Scientist: How does a binder grip a site where charged side chains border greasy ones, beside a strand whose backbone can also form hydrogen bonds? That is the problem posed by the thiamine biosynthesis protein ThiS from unclassified Candidatus Rokubacteria.

The target sequence is: MKVILRNPKREVQVAGGRRVKDVLRELEIIPETVLVIRGDTLVTADQMVTDDDTIELRPVMSGGSASRGAPRGEASGEMIGDAS

The starting nanobody is: DVQLVESGGGLVQPGGSLRLSCAASGRTSSTKAVGWFRQAPGKEREFVVAILPNNITLDAVSLEGRFTISRDNAKNTVYLQINSLRPEDTAVYYCASSRQSAVLLLSRPAEYDYWGQGTLVTVSS

Predicted starting complex, target first:
Amino acid sequence: MKVILRNPKREVQVAGGRRVKDVLRELEIIPETVLVIRGDTLVTADQMVTDDDTIELRPVMSGGSASRGAPRGEASGEMIGDAS
Amino acid sequence: DVQLVESGGGLVQPGGSLRLSCAASGRTSSTKAVGWFRQAPGKEREFVVAILPNNITLDAVSLEGRFTISRDNAKNTVYLQINSLRPEDTAVYYCASSRQSAVLLLSRPAEYDYWGQGTLVTVSS
């Protein structure tokens, strides 16, 4: 599979047949720091990718560590930190 | 310390091919990545390609797949195969090594700890 990076535009070829988070782990990318796009669709870290897939990574434009773990506008008790 | 020596540069015709070599010596056990950069006259140094652990490669998309990196661990040597050479490929080509393996950082010259002296590639008819 192909992973596209920006600024400058670069690509990495890696094995598919696994979840997005496993691809990011091999590349030493923290999942919360990037948005993952396949075609025109955002994909989550738990979704599977195949060897024929192409994904693009875009940096997350987030404030600071103070915003981690608690999604904006959601109650803190239920929210799983997987989104942030 | 790591010493890097590039070789294989020269004069070639447009459409030709060339293979550059980067021989590493010294304390190479800390090396995580090896990259190729180039600098054309009057331009800034440009990222070309890098090889990471597990033979993962990081390629500059603007070079249209004409540049292929490989390595021979037994010889501590990294190669750059350049195909379909164009006049705009005329540059000094540098290899560099890094203790960094973070793919997001390895297009940046500042992330490389050791540099070769460069080898000149000239493409002209």

Colleague: All structures and binding outcomes here are computed, with no measurements behind them. Numbering runs sequentially along each chain, without an antibody scheme. In the starting binder, Ile56 of the CDR2 loop lies against target Val14, Glu26 and Leu27, while binder Asp59 and Val61 pair backbones with target Glu11 and Lys9. The CDR3 loop brings Val103 and Leu104 against target Leu5 and Ile29. Each variant is compared with the parent sequence, the best design so far.

Scientist: Is the Leu58Phe/Asp59Ser/Ser101Asp variant a weaker or stronger partner for the target?

Colleague: Much weaker, by prediction. In the parent sequence, Leu58 rests on target Arg10 and Val12, Asp59 pairs with the target strand, and Ser101 hydrogen-bonds to target Glu28. The variant cannot be placed reliably, so its contacts cannot tell us which swap matters.

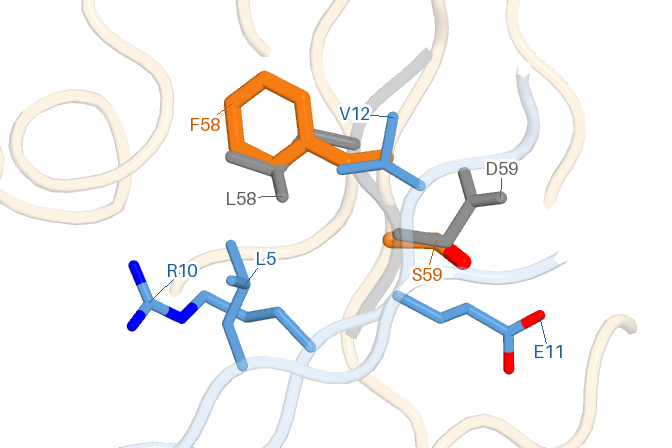
Leu58Phe/Asp59Ser is overlaid on the earlier pose, with old side chains gray, new ones orange, and target residues, including Arg10, Glu11 and Val12, blue. In every panel, a dashed line is a polar contact in that particular model; the text counts only contacts that most of the models share.

Scientist: Would you expect Pro53Arg/Asn54Arg to destabilise the complex?

Colleague: No, the modelled complex is stabilised. In CDR2, Pro53 has no lasting contact and Asn54 only grazes target Glu26. With the pose shifted, Arg53 forms a salt bridge to target Glu28 and a hydrogen bond to the backbone of target Glu26, whose side chain pairs with Arg54. Binder Thr57 also gains a backbone hydrogen bond to target Gln13. Positive charge plausibly suits this acidic patch, and both swaps enter the parent sequence.

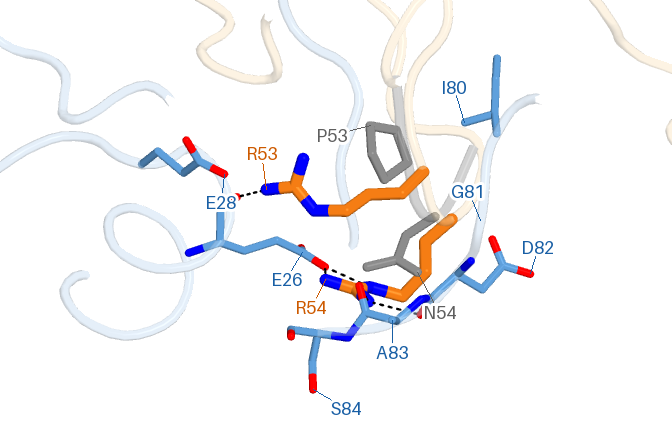
Pro53Arg/Asn54Arg appears near target Glu26 and Glu28, with the old binder overlaid on the new pose.

Scientist: What happens to binding when the binder carries Ser101Asp alone?

Colleague: Binding is predicted to deteriorate. Serine's hydrogen bond to target Glu28 gives way to two neighbouring negative charges, which presumably repel. Binder Arg53 and Thr57 also lose their hydrogen bonds to the target backbone, so Ser101 stays.

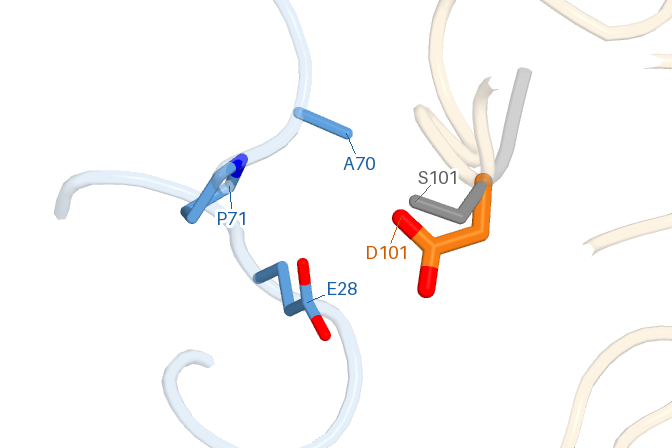
Ser101Asp is shown with target Glu28, Ala70 and Pro71.

Scientist: Is the Arg54Gly/Leu104Gln variant worth pursuing for binding?

Colleague: No, it is expected to bind far worse. Glycine gives up the salt bridge to target Glu26. Glutamine keeps the backbone hydrogen bond to target Arg10 but loses leucine's hold on target Leu5 and Ile29, nonpolar surroundings that probably suit an amide poorly. Either loss could matter.

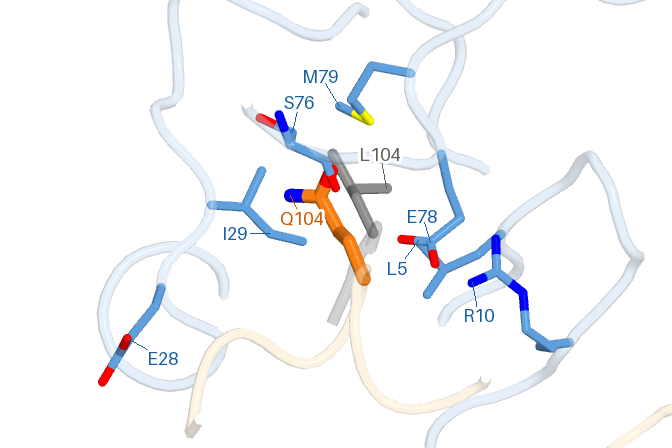
Leu104Gln is shown with target Leu5, Arg10 and Ile29.

Scientist: Is binding enhanced by Ala102Arg?

Colleague: Yes, enhanced in the prediction, and Arg102 joins the parent sequence. The contacts don't explain why: both side chains merely brush target Leu27 and Glu28, and binder Arg53 loses its hydrogen bond to target Glu26 as the pose shifts. Longer-range attraction to the acidic patch is one possibility.

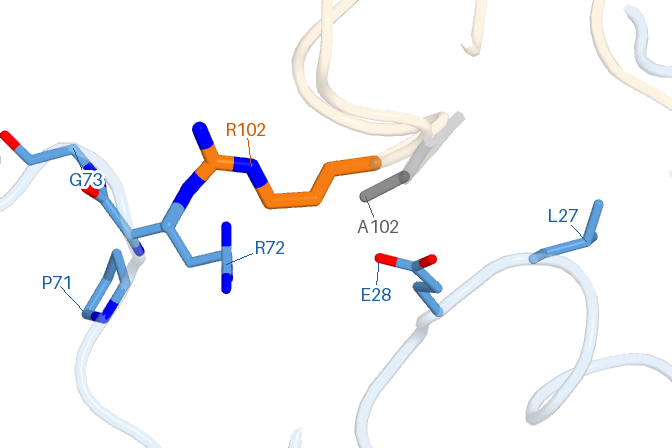
Ala102Arg appears near target Leu27 and Glu28, with the old binder overlaid on the new pose.

Scientist: If we make Ile56Trp/Leu104Met, do we lose affinity?

Colleague: Yes, predicted affinity falls sharply. Both new side chains keep their predecessors' partners, and although binder Thr57 loses its bond to target Gln13, binder Arg53 gains contacts. That leaves the drop largely unexplained, though a bulky indole or flexible methionine may fit the same surface less well.

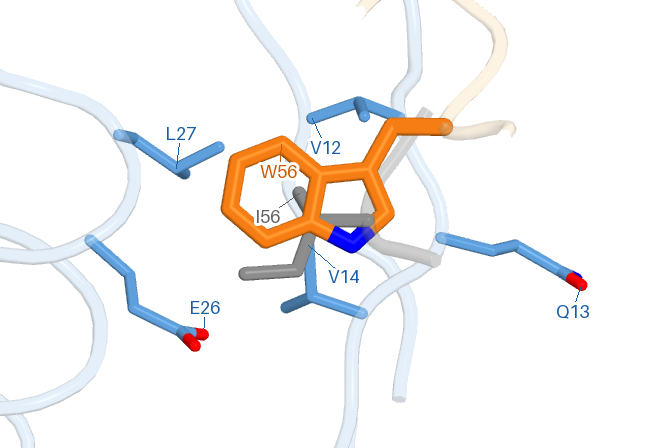
Ile56Trp is shown with target Val14, Glu26 and Leu27.

Scientist: Does Thr57Arg/Arg102Tyr/Leu104Gln make a weaker or stronger partner?

Colleague: A much weaker one, the prediction suggests. Arg57 lacks threonine's backbone bond to target Gln13, and Gln104 keeps target Ile29 but lets go of Leu5. Tyr102 settles against target Glu28, Gly69 and Pro71, making more contact than arginine, yet apparently without compensating.

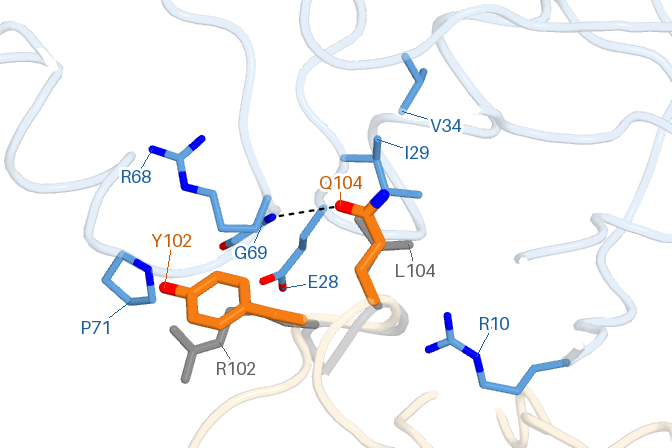
Arg102Tyr/Leu104Gln is shown with target Arg10, Glu28, Ile29, Gly69 and Pro71.

Scientist: Would you expect Ser101Gly/Arg102Tyr/Leu104Ala to destabilise the complex?

Colleague: Yes, the modelled complex is greatly destabilised. Glycine has no hydroxyl to offer target Glu28, and alanine falls short of target Leu5 and Ile29. Tyrosine finds target Glu28, Arg68 and Gly69, while binder Val103 slips off target Ile29. CDR3 thus sheds polar and hydrophobic contacts together, and their effects can't be separated.

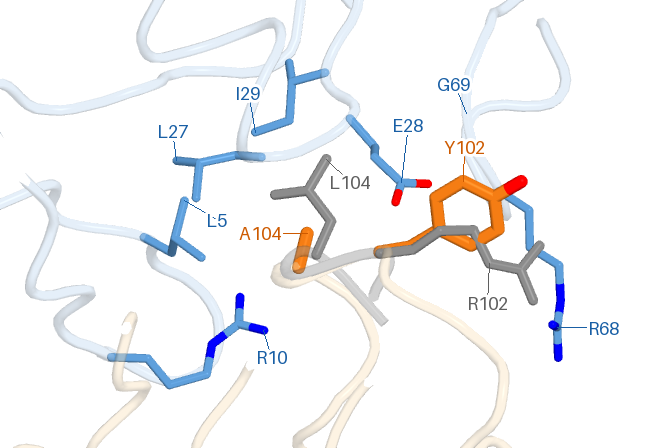
Arg102Tyr/Leu104Ala is shown with target Leu5, Glu28, Ile29, Arg68 and Gly69.

Scientist: What happens to binding with Leu58Ile/Ser107Asp/Pro109Val?

Colleague: Binding is predicted to improve, and all three swaps enter the parent sequence. Asp107 replaces serine's hydrogen bond to target Arg10 with a salt bridge. Ile58 keeps target Arg10 and adds Val12, while position 109 has no steady contact either way. In the shifted pose, binder Arg53 regains its hydrogen bond and Val103 leaves target Ile29. The charge pair is an appealing explanation, but this variant doesn't isolate it.

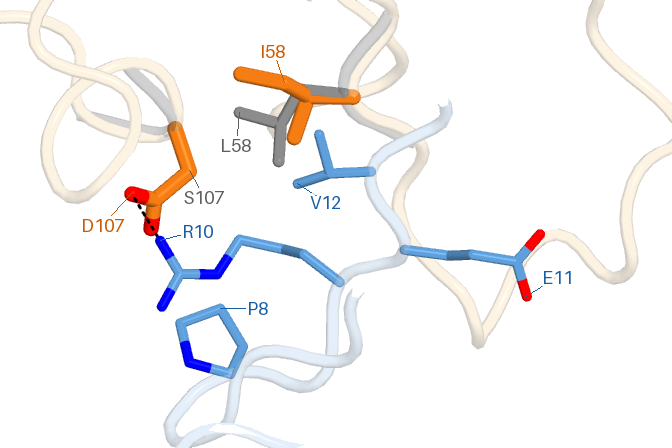
Leu58Ile/Ser107Asp appears near target Arg10 and Val12, with the old binder overlaid on the new pose.

Scientist: Is Asn55Thr worth pursuing?

Colleague: No, its computed binding is worse. Either residue only skims target Gln13, but the pose moves and binder Arg54 loses its salt bridge to target Glu26, even as binder Val103 gains hydrophobic contacts. Branched threonine may act indirectly, by changing how the loop presents its neighbour.

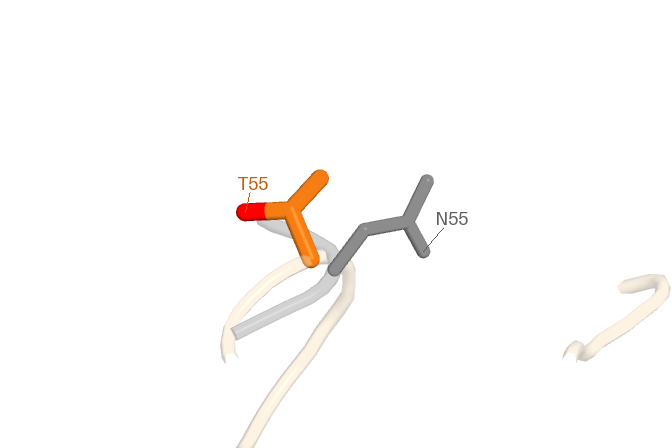
Asn55Thr is shown with no target residue near enough to draw.

Scientist: Is binding enhanced by Arg54Asn/Thr57Val?

Colleague: No, predicted binding is diminished. Asparagine cannot replace the salt bridge to target Glu26, and Val57 loses the backbone bond to target Gln13. Valine has the same backbone atoms as threonine, so that loss probably reflects altered positioning.

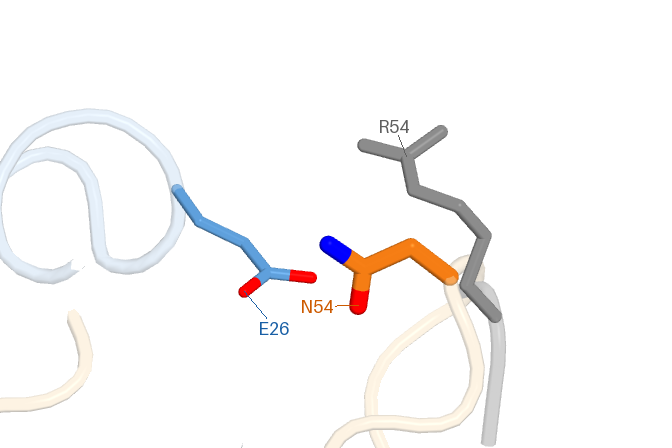
Arg54Asn appears near target Glu26, with the old binder overlaid on the new pose.

Scientist: If we make Ile51Tyr/Leu104Ala, do we lose affinity?

Colleague: Yes, computed affinity falls. Tyr51 gives up only a glancing contact with target Ile80. Ala104 keeps the backbone bond to target Arg10 but again loses target Leu5 and Ile29, which seems the likelier cost.

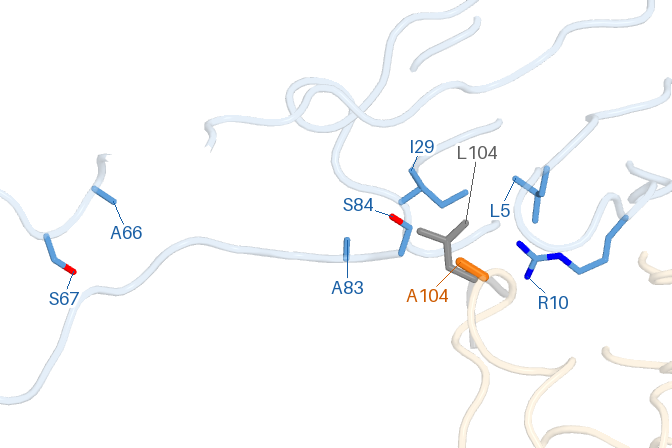
Leu104Ala is shown with target Leu5, Arg10 and Ile29.

Scientist: Is the Ile56Leu/Leu104Arg variant a weaker or stronger partner?

Colleague: Far weaker, according to the prediction, and no trustworthy arrangement of the complex emerges. Ile56 and Leu104 both cover hydrophobic target residues in the parent sequence. Burying a charge beside target Leu5 and Ile29 could be costly, as could changing the branching at 56, but both ideas remain guesses.

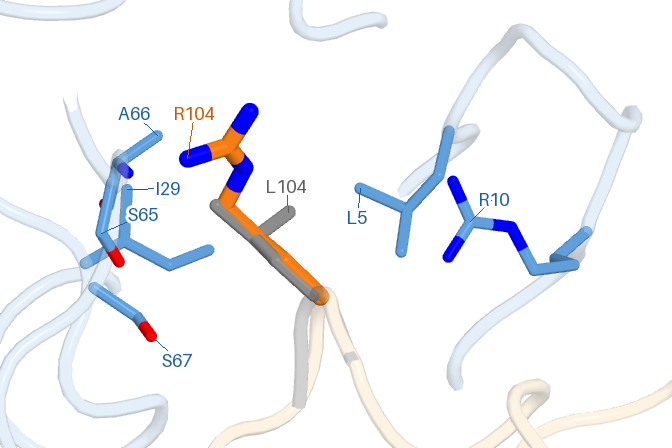
Leu104Arg is overlaid on the earlier pose near target Leu5, Arg10 and Ile29.

Scientist: Would you expect Leu52Lys/Ser101Thr to destabilise the complex?

Colleague: Yes, I would expect it to be strongly destabilised. Locally things look good: Lys52 trades a faint contact with target Ile80 for a salt bridge to target Glu28, and Thr101 preserves serine's hydrogen bond there. However, binder Arg53 and Thr57 lose their bonds to the target backbone. Another charge pair may not repay a disturbance of CDR2.

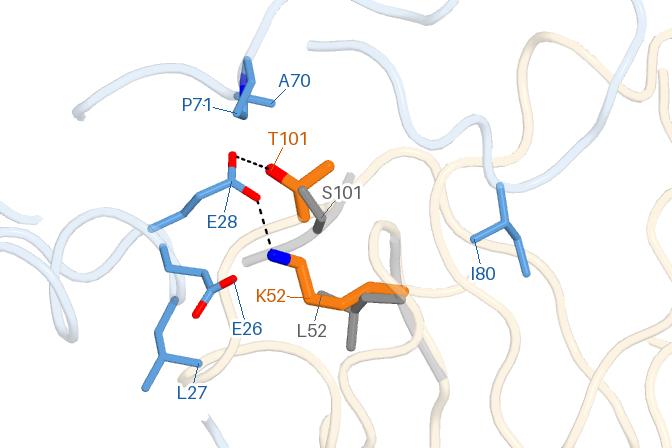
Leu52Lys/Ser101Thr is shown with target Glu26, Glu28 and Ile80.

Scientist: What happens when the binder carries Asp107Val?

Colleague: Modelled binding deteriorates. Valine lies against target Pro8 and Arg10 but cannot form aspartate's salt bridge with that arginine. As a lone swap, this supports the inference that negative charge is useful at 107.

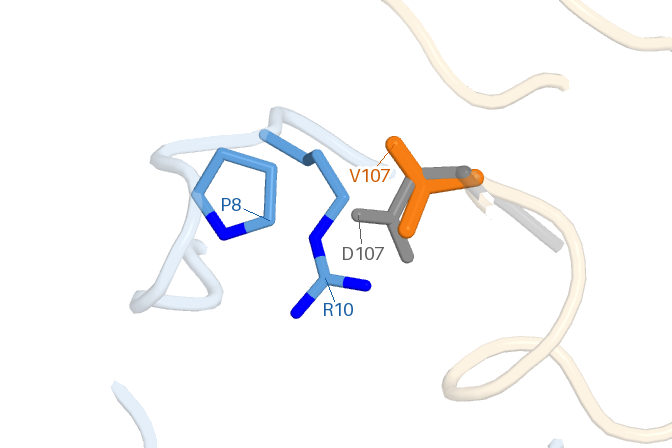
Asp107Val is shown with target Pro8 and Arg10.

Scientist: Is Arg54Ser/Ile58Leu/Asp107Ser worth pursuing?

Colleague: No, it is predicted to bind much worse. Ser54 loses target Glu26, and Ser107 holds target Arg10 with a hydrogen bond in place of a salt bridge. Leu58 meets target Arg10 and Val12 just as isoleucine does, so the missing charge pairs are the likelier cause.

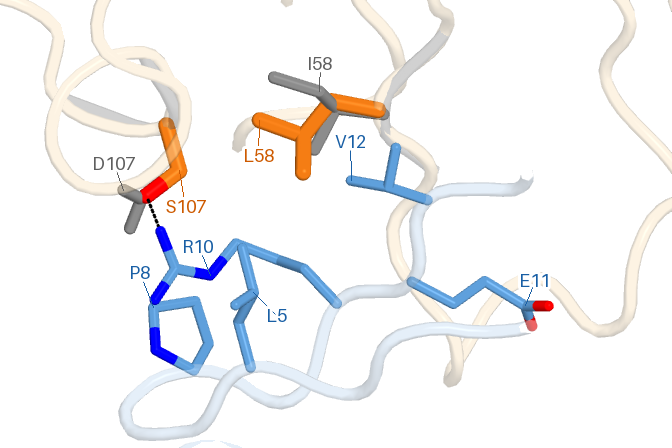
Ile58Leu/Asp107Ser appears near target Arg10 and Val12, with the old binder overlaid on the new pose.

Scientist: Does Lys32Gly/Thr57Val enhance binding?

Colleague: No, computed binding is greatly diminished. In CDR1, Gly32 loses just a light touch on target Ile80. Val57 again lacks the backbone bond to target Gln13, while binder Ile56 leaves target Val14 and binder Arg53 loses its hydrogen bond. Glycine might loosen the neighbouring loops, but neither swap is tested alone.

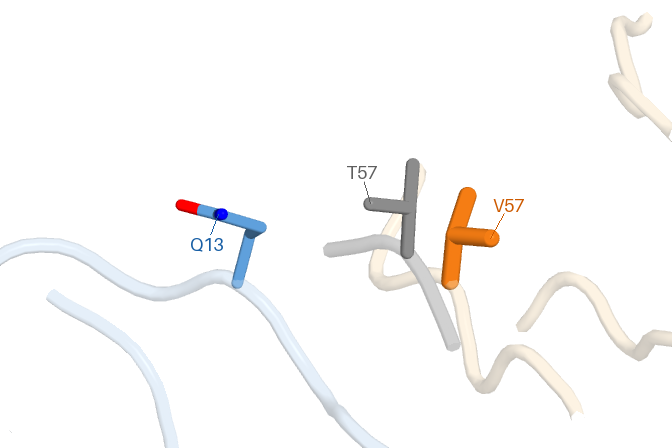
Thr57Val is shown with target Gln13.

Scientist: If we make Val103Ile, do we lose affinity?

Colleague: Yes, predicted affinity falls. Valine rests on target Leu27, and isoleucine also reaches target Val12 and Ile29, but binder Ser101 loses its hydrogen bond to target Glu28. The extra bulk may nudge the loop out of place.

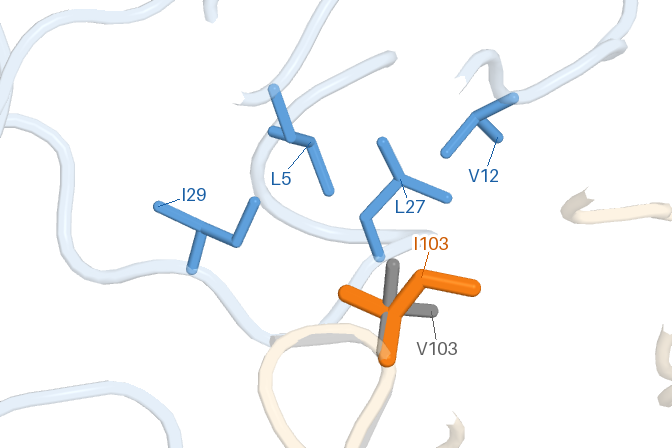
Val103Ile is shown with target Leu5, Val12, Leu27 and Ile29.

Scientist: Which design comes out best overall?

Colleague: The one carrying Pro53Arg/Asn54Arg/Leu58Ile/Ala102Arg/Ser107Asp/Pro109Val. It is predicted to bind far better than the starting nanobody, with a confidently modelled interface.

Its sequence is: DVQLVESGGGLVQPGGSLRLSCAASGRTSSTKAVGWFRQAPGKEREFVVAILRRNITIDAVSLEGRFTISRDNAKNTVYLQINSLRPEDTAVYYCASSRQSRVLLLDRVAEYDYWGQGTLVTVSS

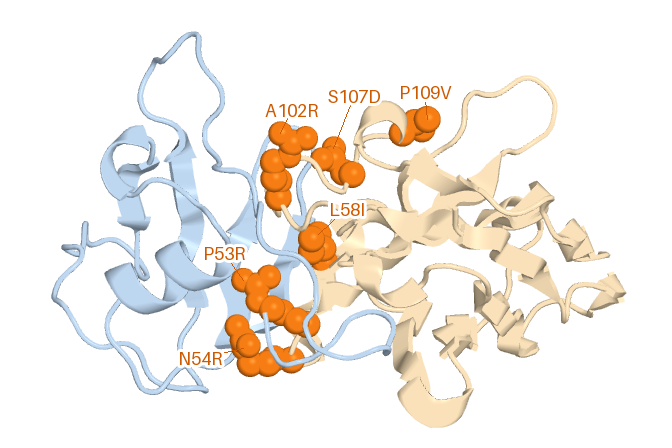
The whole final complex shows the target in pale blue, the binder in pale orange, and side chains changed from the start as orange spheres.

Scientist: So what does this target want from a binder?

Colleague: The predictions favor complementary charges around a hydrophobic centre. That means arginines at binder positions 53 and 54 for target Glu28 and Glu26, aspartate at 107 for target Arg10, and serine at 101 to hydrogen-bond with target Glu28. Arginine is also favored over alanine at 102, for unclear reasons.

In the centre they favor aliphatic side chains: Ile56 on target Val14 and Leu27, Ile58 on target Val12, Val103 on target Leu27, and Leu104 on target Leu5 and Ile29. Every variant replacing Leu104 fares worse, though always alongside other swaps. Binder Thr57, Asp59 and Val61 pair backbones with target Gln13, Glu11 and Lys9, while binder Thr31 and Val34 hold target Ile80.

The predictions argue against an acid at 101, removing the charge at 54 or 107, and swaps that disturb the backbone pairing. Extra bulk or another salt bridge is not favored when it costs existing hydrogen bonds.